Researcher: An arginine sits in a loop of our target, a glutaredoxin-like protein from Boreoeutheria, between the helices of the binding site.

Target: MLWFQGNSMQLAKHSFLLLLRNLSASKTALPVLTLFTKDPCPLCDEAKEVLEPYRNRFILQEVDITLPENSAWYDRYKFDIPVFHLNGQFLMMHRVNLSKLEKQLQKLEQQGAGG

Starting antibody Fv: VH: EVQLQESGPSLVKPSQTLSLTCSVTGDSITNGYWSWIRKFPGNKLEYMGYIFYNGKTFYHPSLKSRISITRDTSKNQHYLQLSSVTTEDTATYYCANSRLAYWGEGTLVTVSA VL: DIVLTQSPATLSVTPGDSVSLSCRASQSVAIALHWYQQKSHESPRLLIKYASRSVSGIPSRFSGSGSGTDFTLSINSVETEDFGMYFCQQSNELPYTFGGGTKLEIK

In silico complex, binder last:
Amino acid sequence: MLWFQGNSMQLAKHSFLLLLRNLSASKTALPVLTLFTKDPCPLCDEAKEVLEPYRNRFILQEVDITLPENSAWYDRYKFDIPVFHLNGQFLMMHRVNLSKLEKQLQKLEQQGAGG
Amino acid sequence: EVQLQESGPSLVKPSQTLSLTCSVTGDSITNGYWSWIRKFPGNKLEYMGYIFYNGKTFYHPSLKSRISITRDTSKNQHYLQLSSVTTEDTATYYCANSRLAYWGEGTLVTVSA
Amino acid sequence: DIVLTQSPATLSVTPGDSVSLSCRASQSVAIALHWYQQKSHESPRLLIKYASRSVSGIPSRFSGSGSGTDFTLSINSVETEDFGMYFCQQSNELPYTFGGGTKLEIK
């Protein structure tokens, strides 16, 4: 792209090799677990504590449903937090179901490992 | 500190409805969910169900035709009703918070003619 | 329902002994397994949450281990106040269930 227009083949090649190493190191990219939350949310805080041993197996994304940009999520989930999506798909609400999470993580990890 | 206290009759006749109150101090029952558990003679514990902060409930499937858990948020109380009781419902009844970390003192309910 | 089987049913020990109590689940509960103590005429007292996590105010001689289906509560150097009933409880799926208990008694 812009690197090739700059005519530095060695810099582009080095950057490309670093990208390949990073892609190879993250070949089984971690799934994103989205927590729909607010402040305060005692059940959401408890859920994060429960999830702590699993933090190496997913990326936690928190969405504060009370922020103006999240009004659609507020309307949808205001009476049901904590709500969790895994890779954008609804997973669980109200409480953490560790067995369900474990199954989905194993499934995703096997797909990556098998690839 | 969260404190829970059960109250209600200690003696109920067969076929009647058992009614208990859980009074909560130190937390609002609009936070989390609030549970009922009972302990039978012989040390068997049974999770009966809960009421969630949005008012929705979960009931143990074996009890779902006879159990009702309700609340009054203005009194910070939640309630257990168990209809059509038999002597097999004789137990100590506890209320507890969502984490089952804080329990009431328990109230023994005897079902006897 | 997930059945939790505790063993032994009764454990007779002398103060100062170290003991282990077993809880086995009929299917995996991940780490959603908790331990309670109940002394005579008292409510259950949470000792260990999520298999191995400490609870504020609980003596350090209590510890837990395990995951999946096989869990252990350990008491290092039992004290006289430790005698009573011990229950495991799973919160992995509804309905929550309890084990049948282990009675810890003085030898």
């Amino acid at each position: 792209m812009l690197w090739f227009q700059g005519n530095s083949m060695q810099l582009a090649k080095h950057s490309f090799l670093l990208l390949l190493r990073n892609l190879s190191a993250s070949k089984t990219a971690l799934p994103v677990l989205t927590l729909f939350t607010k402040d305060p949310c005692p059940l959401c805080d408890e859920a994060k504590e429960v999830l702590e041993p699993y933090r190496n197996r997913f990326i936690l994304q928190e969405v504060d449903i009370t922020l103006p940009e999240n009004s659609a999520w507020y309307d949808r989930y205001k009476f049901d937090i904590p709500v969790f999506h895994l890779n954008g798909q609804f997973l669980m609400m109200h409480r953490v179901n560790l067995s369900k999470l474990e199954k989905q993580l194993q499934k995703l990890e096997q797909q990556g490992a098998g690839g | 500190e969260v404190q829970l206290q059960e109250s209600g009759p200690s003696l109920v006749k067969p076929s009647q409805t058992l009614s208990l109150t859980c009074s909560v101090t130190g937390d609002s029952i609009t936070n989390g969910y609030w549970s009922w558990i009972r302990k039978f003679p012989g040390n068997k514990l049974e999770y009966m169900g809960y009421i969630f902060y949005n008012g929705k409930t979960f009931y143990h499937p074996s009890l779902k035709s006879r159990i009702s858990i309700t609340r009054d948020t203005s009194k910070n109380q939640h309630y257990l009703q168990l209809s059509s009781v038999t002597t097999e419902d004789t137990a100590t009844y506890y209320c507890a918070n969502s984490r089952l970390a804080y329990w009431g003192e328990g109230t023994l309910v005897t079902v006897s003619a | 329902d997930i059945v939790l089987t505790q063993s032994p049913a009764t454990l007779s020990v002398t103060p100062g002994d170290s003991v282990s109590l077993s809880c086995r689940a009929s299917q995996s509960v991940a780490i959603a397994l908790h331990w309670y103590q109940q002394k005579s005429h008292e409510s259950p007292r949470l000792l260990i949450k999520y298999a191995s996590r400490s609870v504020s105010g609980i003596p350090s001689r209590f510890s837990g281990s395990g995951s999946g289906t096989d869990f252990t509560l350990s008491i290092n150097s039992v004290e006289t106040e430790d005698f009573g009933m011990y229950f495991c409880q799973q919160s992995n799926e509804l309905p929550y269930t309890f084990g049948g208990g282990t009675k810890l008694e003085i030898k």

Modeller: Structures and outcomes here are all computed, not measured, so each binding verdict reflects a prediction of the interface. Numbering is sequential along each chain; H: and L: mark the antibody's heavy and light chains, and target residues are unprefixed.

Researcher: What about H:Y53W, H:N54D, L:S91Y and L:L94K? In CDR-H2, H:Y53 lies against L43 and F79, and H:N54 hydrogen-bonds to D80. Both CDR-L3 residues meet that arginine, R95.

Modeller: The variant is far less likely to bind, by the model, and has no reliable pose. Aspartate beside D80 and lysine beside R95 may both meet repulsion.

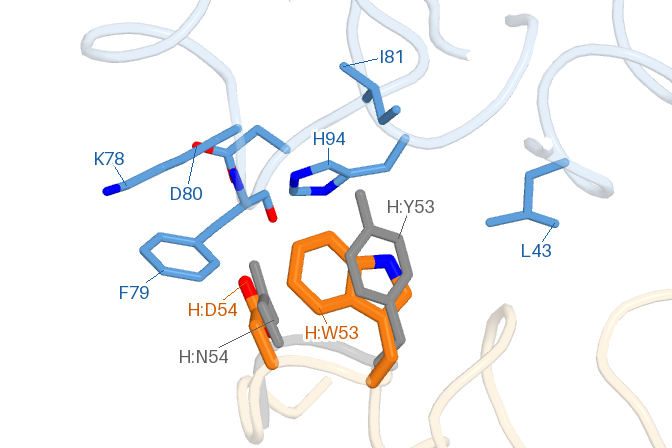
H:Y53W and H:N54D overlaid on the parent pose near F79 and D80, with old side chains gray, new ones orange and target residues blue. These views use one predicted model apiece and draw its polar contacts as dashes; the discussion ignores those that don't recur across predictions.

Researcher: Next, H:Y53V, H:K56R, L:S28T and L:R53I. H:K56 grazes D80, L:S28 grazes S99, and L:R53, in CDR-L2, hydrogen-bonds to the E49 backbone.

Modeller: Predicted binding becomes much less likely, with no dependable placement. Valine probably cannot cover L43 and F79, and isoleucine's side chain cannot hydrogen-bond.

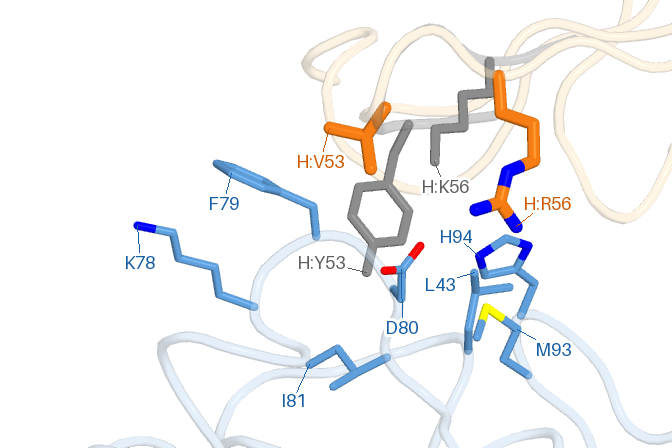
H:Y53V and H:K56R near L43, F79 and D80.

Researcher: And H:F52L, H:N54L, H:R99F and L:L94F? H:F52 rests on L43 and H94, while H:R99, in CDR-H3, forms a salt bridge with E46.

Modeller: Far less likely to bind, by the model. The pose is uncertain, perhaps because D80 and E46 both lose polar partners.

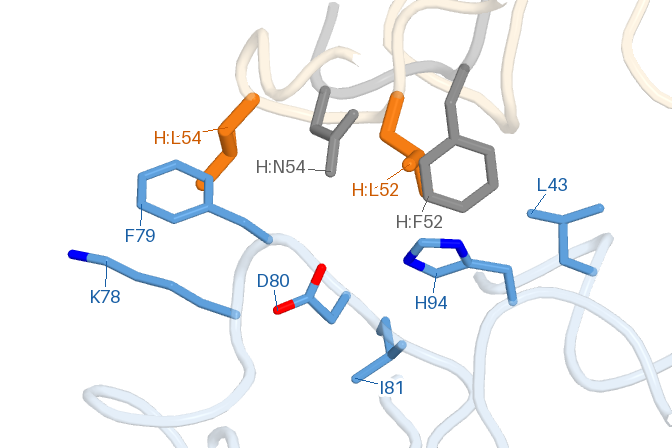
H:F52L and H:N54L near L43, D80 and H94.

Researcher: Take H:N54L with H:K56Y, H:S98E and L:L94W. Besides D80, H:N54 bonds to the F79 backbone; H:S98 brushes L43 and E46.

Modeller: The modelled chance of binding drops sharply, and no trustworthy pose emerges. Leucine cannot replace those bonds, and glutamate may repel E46.

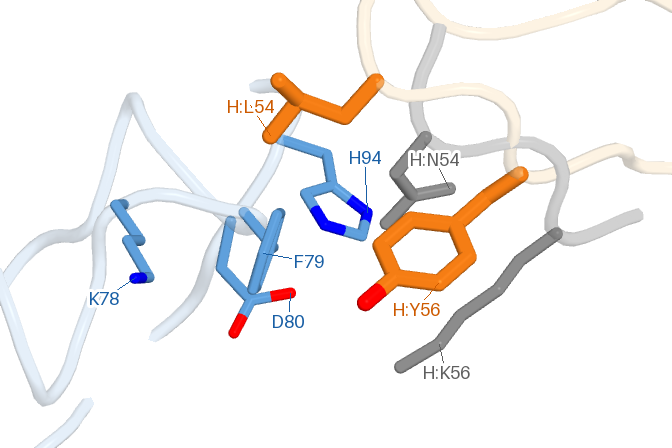
H:N54L and H:K56Y near F79 and D80.

Researcher: What of L:N92E and L:L94W in CDR-L3? L:N92 hydrogen-bonds to R95 and S99; L:L94 only skims R95.

Modeller: The model finds binding far less likely and cannot settle on a pose. Either larger side chain could crowd this stretch.

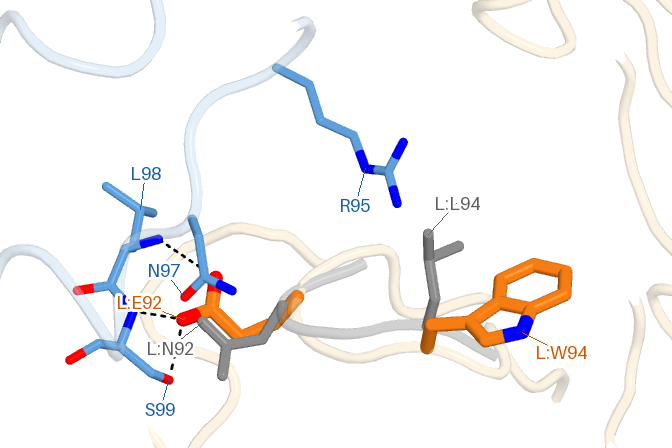
L:N92E and L:L94W near R95 and S99.

Researcher: Suppose that asparagine changes by L:N92D, alongside L:S52T at a CDR-L2 position without steady contact.

Modeller: This is more likely to bind, by the model, and becomes the parent sequence. L:D92 adds hydrogen bonds to N97, the L98 backbone and the S99 side chain. A short carboxylate plausibly suits the exposed amides where a helix begins. L:T52 still makes no steady contact, though its contribution is not isolated.

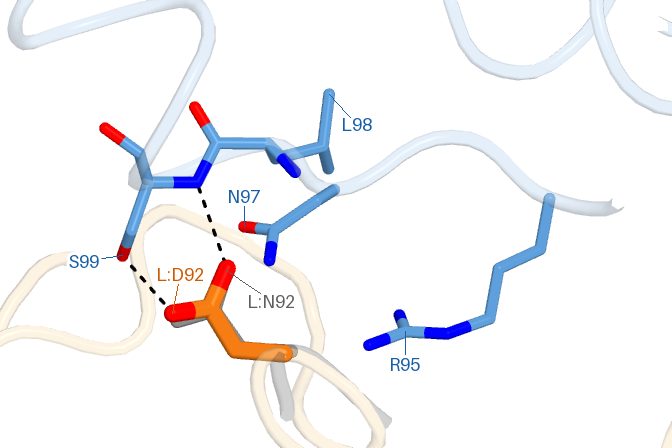
L:N92D near R95, N97, L98 and S99.

Researcher: Next come H:K56Q and H:R99H. In this parent, H:K56 forms a salt bridge with D80 and H:R99 leans on E46.

Modeller: Binding is predicted to be more likely, so both are carried forward. H:H99 hydrogen-bonds to E46, while H:Q56 only brushes D80 and H94, and L:D92 loses its L98 bond. The compact histidine may suit E46 well enough to offset those losses, but the mutations are not separated.

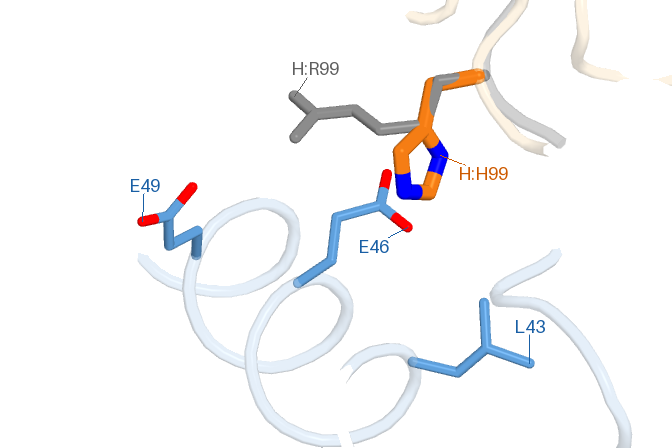
H:R99H near L43, E46 and E49.

Researcher: How about H:G32K, L:A30Q, L:R53Q and L:D92Y? H:G32, in CDR-H1, grazes L43; L:A30, in CDR-L1, sits on L98; the others bond to E49 and S99.

Modeller: By the model, they leave the antibody much less likely to bind, without a credible pose. Tyrosine may be too bulky for the aspartate's place beside S99.

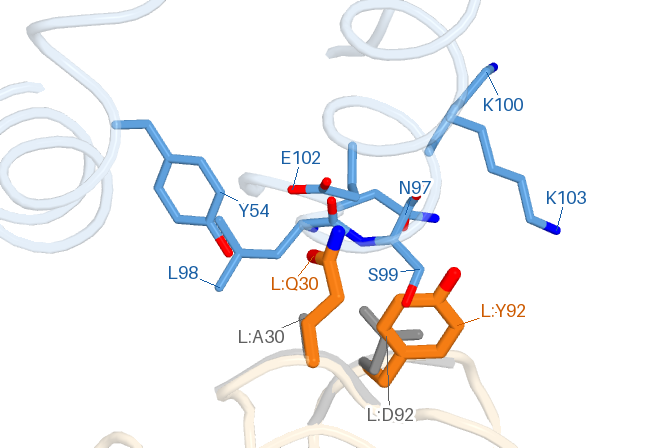
L:D92Y and L:A30Q overlaid on the parent pose near L98 and S99.

Researcher: Consider L:I31W, L:A32G, L:Y50R and L:R53M. L:I31 contacts Y54 and L98, L:A32 skims L98, L:Y50 covers V50 and L98, and L:R53 holds E49.

Modeller: The predicted likelihood of binding falls steeply, and placement is unclear. Arginine probably suits the nonpolar V50 and L98 poorly, and tryptophan may not fit.

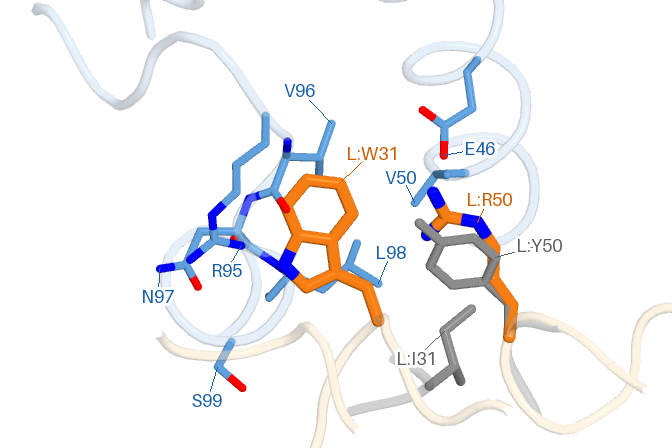
L:Y50R and L:I31W overlaid on the parent pose near V50 and L98.

Researcher: And H:G32P with L:E93D? The old residues only lightly touch L43 and R95, respectively.

Modeller: The pair is far less likely to bind, by the model, with no firm pose. Such faint contacts do not explain it; proline might distort CDR-H1.

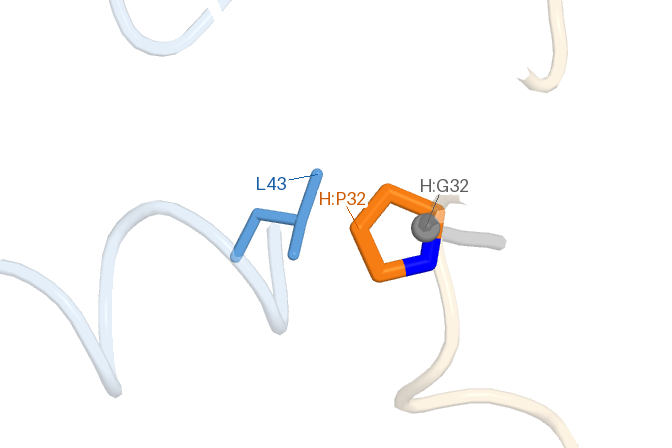
H:G32P overlaid on the parent pose near L43.

Researcher: What about H:S98N and L:E93K? These also only graze L43 and R95.

Modeller: Binding looks much less likely to the model, and the pose is unresolved. Lysine could repel R95, or asparagine could crowd L43.

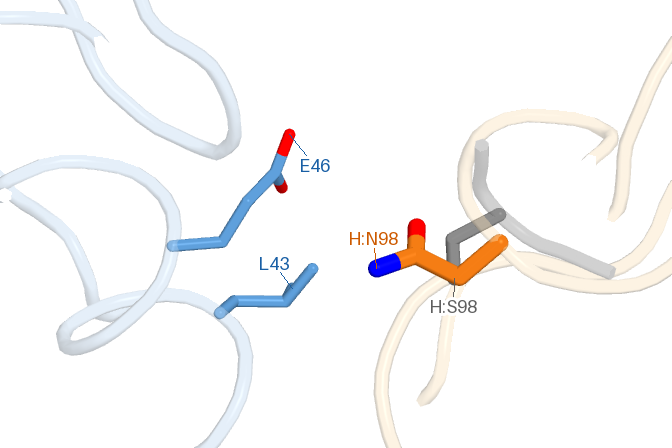
H:S98N overlaid on the parent pose near L43 and E46.

Researcher: Now H:F52I, H:N54T, L:S28A and L:D92E. The heavy-chain residues meet L43, H94, F79 and D80; both light-chain residues hydrogen-bond to S99.

Modeller: The model rates this far less likely to bind and offers no reliable arrangement. Glutamate keeps the charge but may overshoot S99, while isoleucine lacks phenylalanine's flat face.

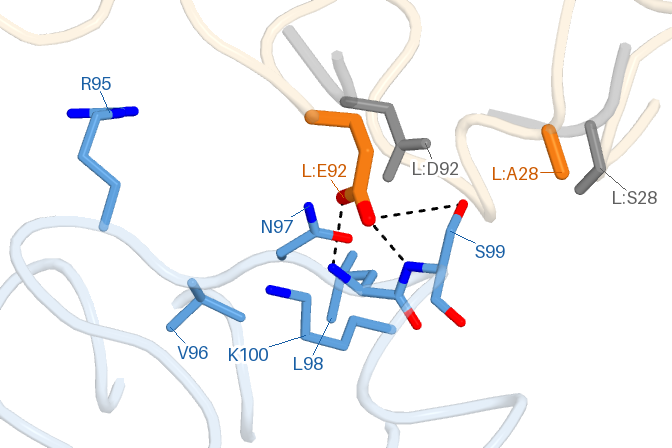
L:D92E and L:S28A near N97 and S99.

Researcher: Take L:R53K and L:D92N, whose current residues bond to the E49 backbone and to R95 and S99.

Modeller: Less likely to bind, by the model. L:K53 keeps the hydrogen bond but stops resting on E49, L:N92 holds S99 but releases R95, and L:Y50 leaves L98. Similar side chains seem to preserve only part of the fit.

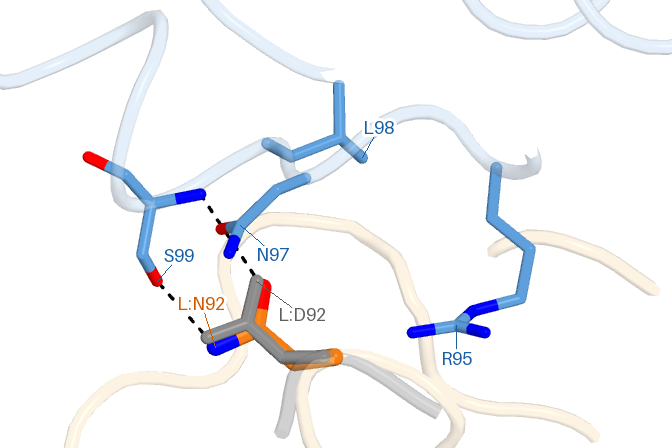
L:D92N near R95 and S99.

Researcher: How do L:A30R, L:Y50F, L:D92G and L:Y96L fare? L:A30 and L:Y50 meet L98, L:D92 holds S99, and L:Y96 brushes R95.

Modeller: They make predicted binding far less likely, with no convincing pose. Glycine removes the side chain bonding to S99, one possible cause among several.

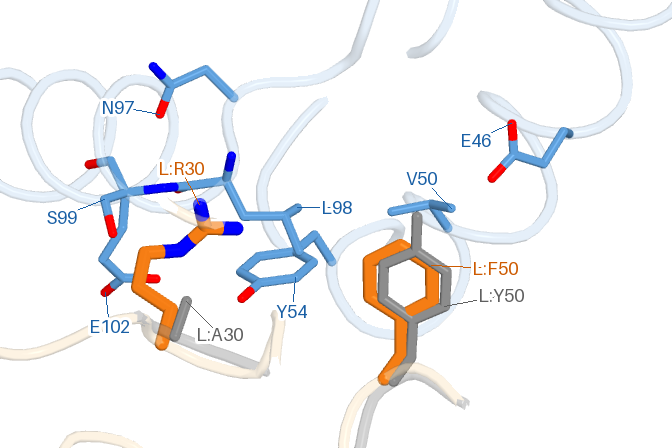
L:A30R and L:Y50F overlaid on the parent pose near V50 and L98.

Researcher: Next, H:F52Y, L:I31L, L:R53I and L:E93S. The old residues touch L43 and H94, Y54 and L98, E49, and R95, respectively.

Modeller: The result is much less likely to bind, by the model. H:Y52 gains hydrogen bonds to the I81 and H94 backbones, but H:N54 loses D80, L:L31 trades L98 for P53, and L:I53 hardly reaches E49. The losses apparently outweigh the gains.

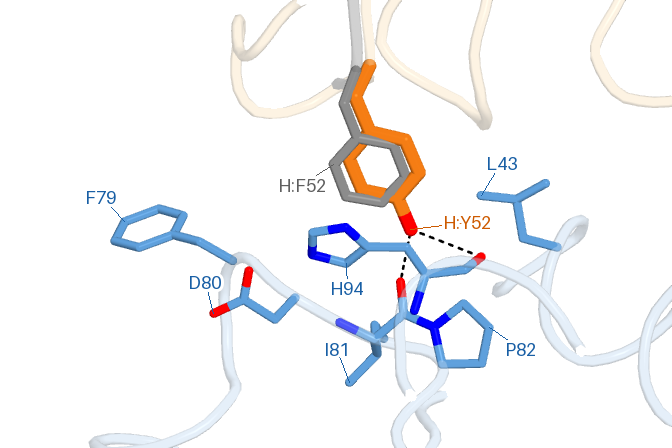
H:F52Y near L43, I81 and H94.

Researcher: What about H:N31R, L:A30V, L:I31Q and L:S91D? H:N31, in CDR-H1, has no steady contact. L:A30 and L:I31 lie on L98, the latter also on Y54, and the L:S91 backbone bonds to R95.

Modeller: The model judges this more likely to bind, making it the parent sequence. H:R31 reaches P42, L:V30 spreads over L98, S99 and E102, and L:Q31 hydrogen-bonds to Y54. L:D91 keeps the backbone bond, and L:R53 adds one to V50. Broader coverage and a polar partner for Y54 may help, though no mutation earns separate credit.

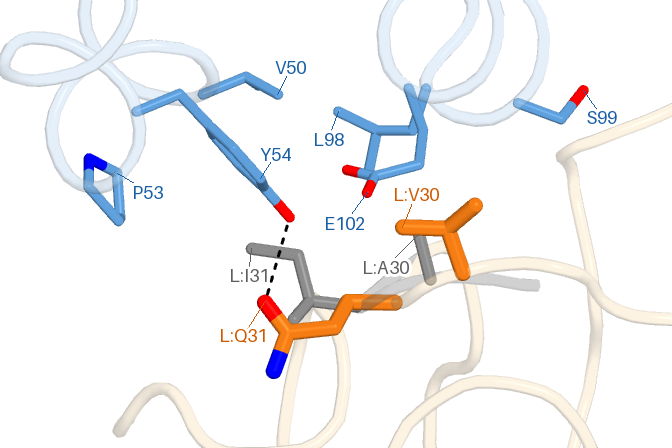
L:A30V and L:I31Q near Y54, L98 and E102.

Researcher: And H:Y33D with L:R53I? H:Y33, in CDR-H1, skims R95. L:R53 now bonds to the E49 and V50 backbones and lies against V50 and P53.

Modeller: Binding becomes far less likely, by the model. H:D33 and L:D91 both form salt bridges with R95, but L:D91 loses its backbone bond and L:I53 only grazes E49. The new charge pairs seem unable to replace the arginine's hold on that helix.

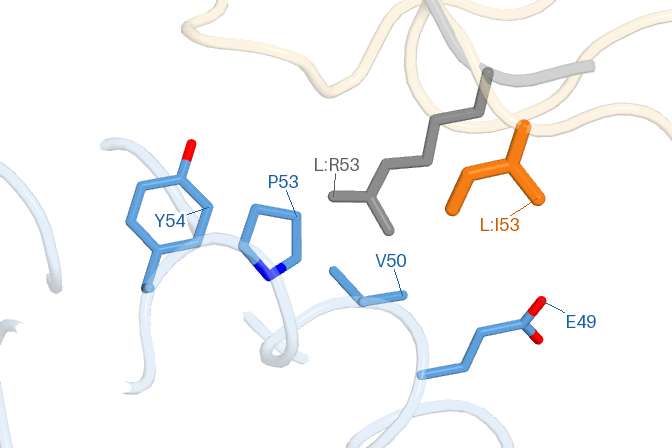
L:R53I near E49, V50 and P53.

Researcher: Which design is best overall?

Modeller: The one from the step that introduces L:Q31. It carries H:N31R, H:K56Q, H:R99H, L:A30V, L:I31Q, L:S52T, L:S91D and L:N92D. By the model, it is far more likely to bind than the start, with a confidently predicted interface.

Its sequence: VH: EVQLQESGPSLVKPSQTLSLTCSVTGDSITRGYWSWIRKFPGNKLEYMGYIFYNGQTFYHPSLKSRISITRDTSKNQHYLQLSSVTTEDTATYYCANSHLAYWGEGTLVTVSA VL: DIVLTQSPATLSVTPGDSVSLSCRASQSVVQALHWYQQKSHESPRLLIKYATRSVSGIPSRFSGSGSGTDFTLSINSVETEDFGMYFCQQDDELPYTFGGGTKLEIK

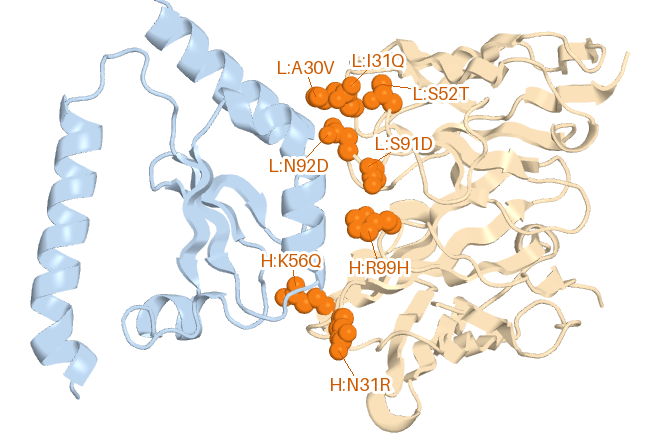
The final complex, with the target pale blue, the binder pale orange and side chains that differ from the start as orange spheres.

Researcher: So what does this target want?

Modeller: On the heavy chain, the predictions favor aromatic H:F52 and H:Y53 against L43, H94 and F79, an amide at H:N54 for F79 and D80, and histidine at H:99 for E46, with H:R31 reaching P42.

On the light chain, they favor a short carboxylate at L:92 for S99, a backbone bond from L:91 to R95, nonpolar contact from L:V30 and L:Y50 around L98, and polar L:Q31 for Y54. Framework residue L:K49 pairs with E49, and L:R53 holds the backbone of that helix.

They disfavor replacing L:R53 or H:N54, lengthening or removing the side chain at L:92, and enlarging H:G32 or H:S98. Extra salt bridges to R95 do not guarantee a gain. Every step combines mutations, so these preferences for single positions remain inferences.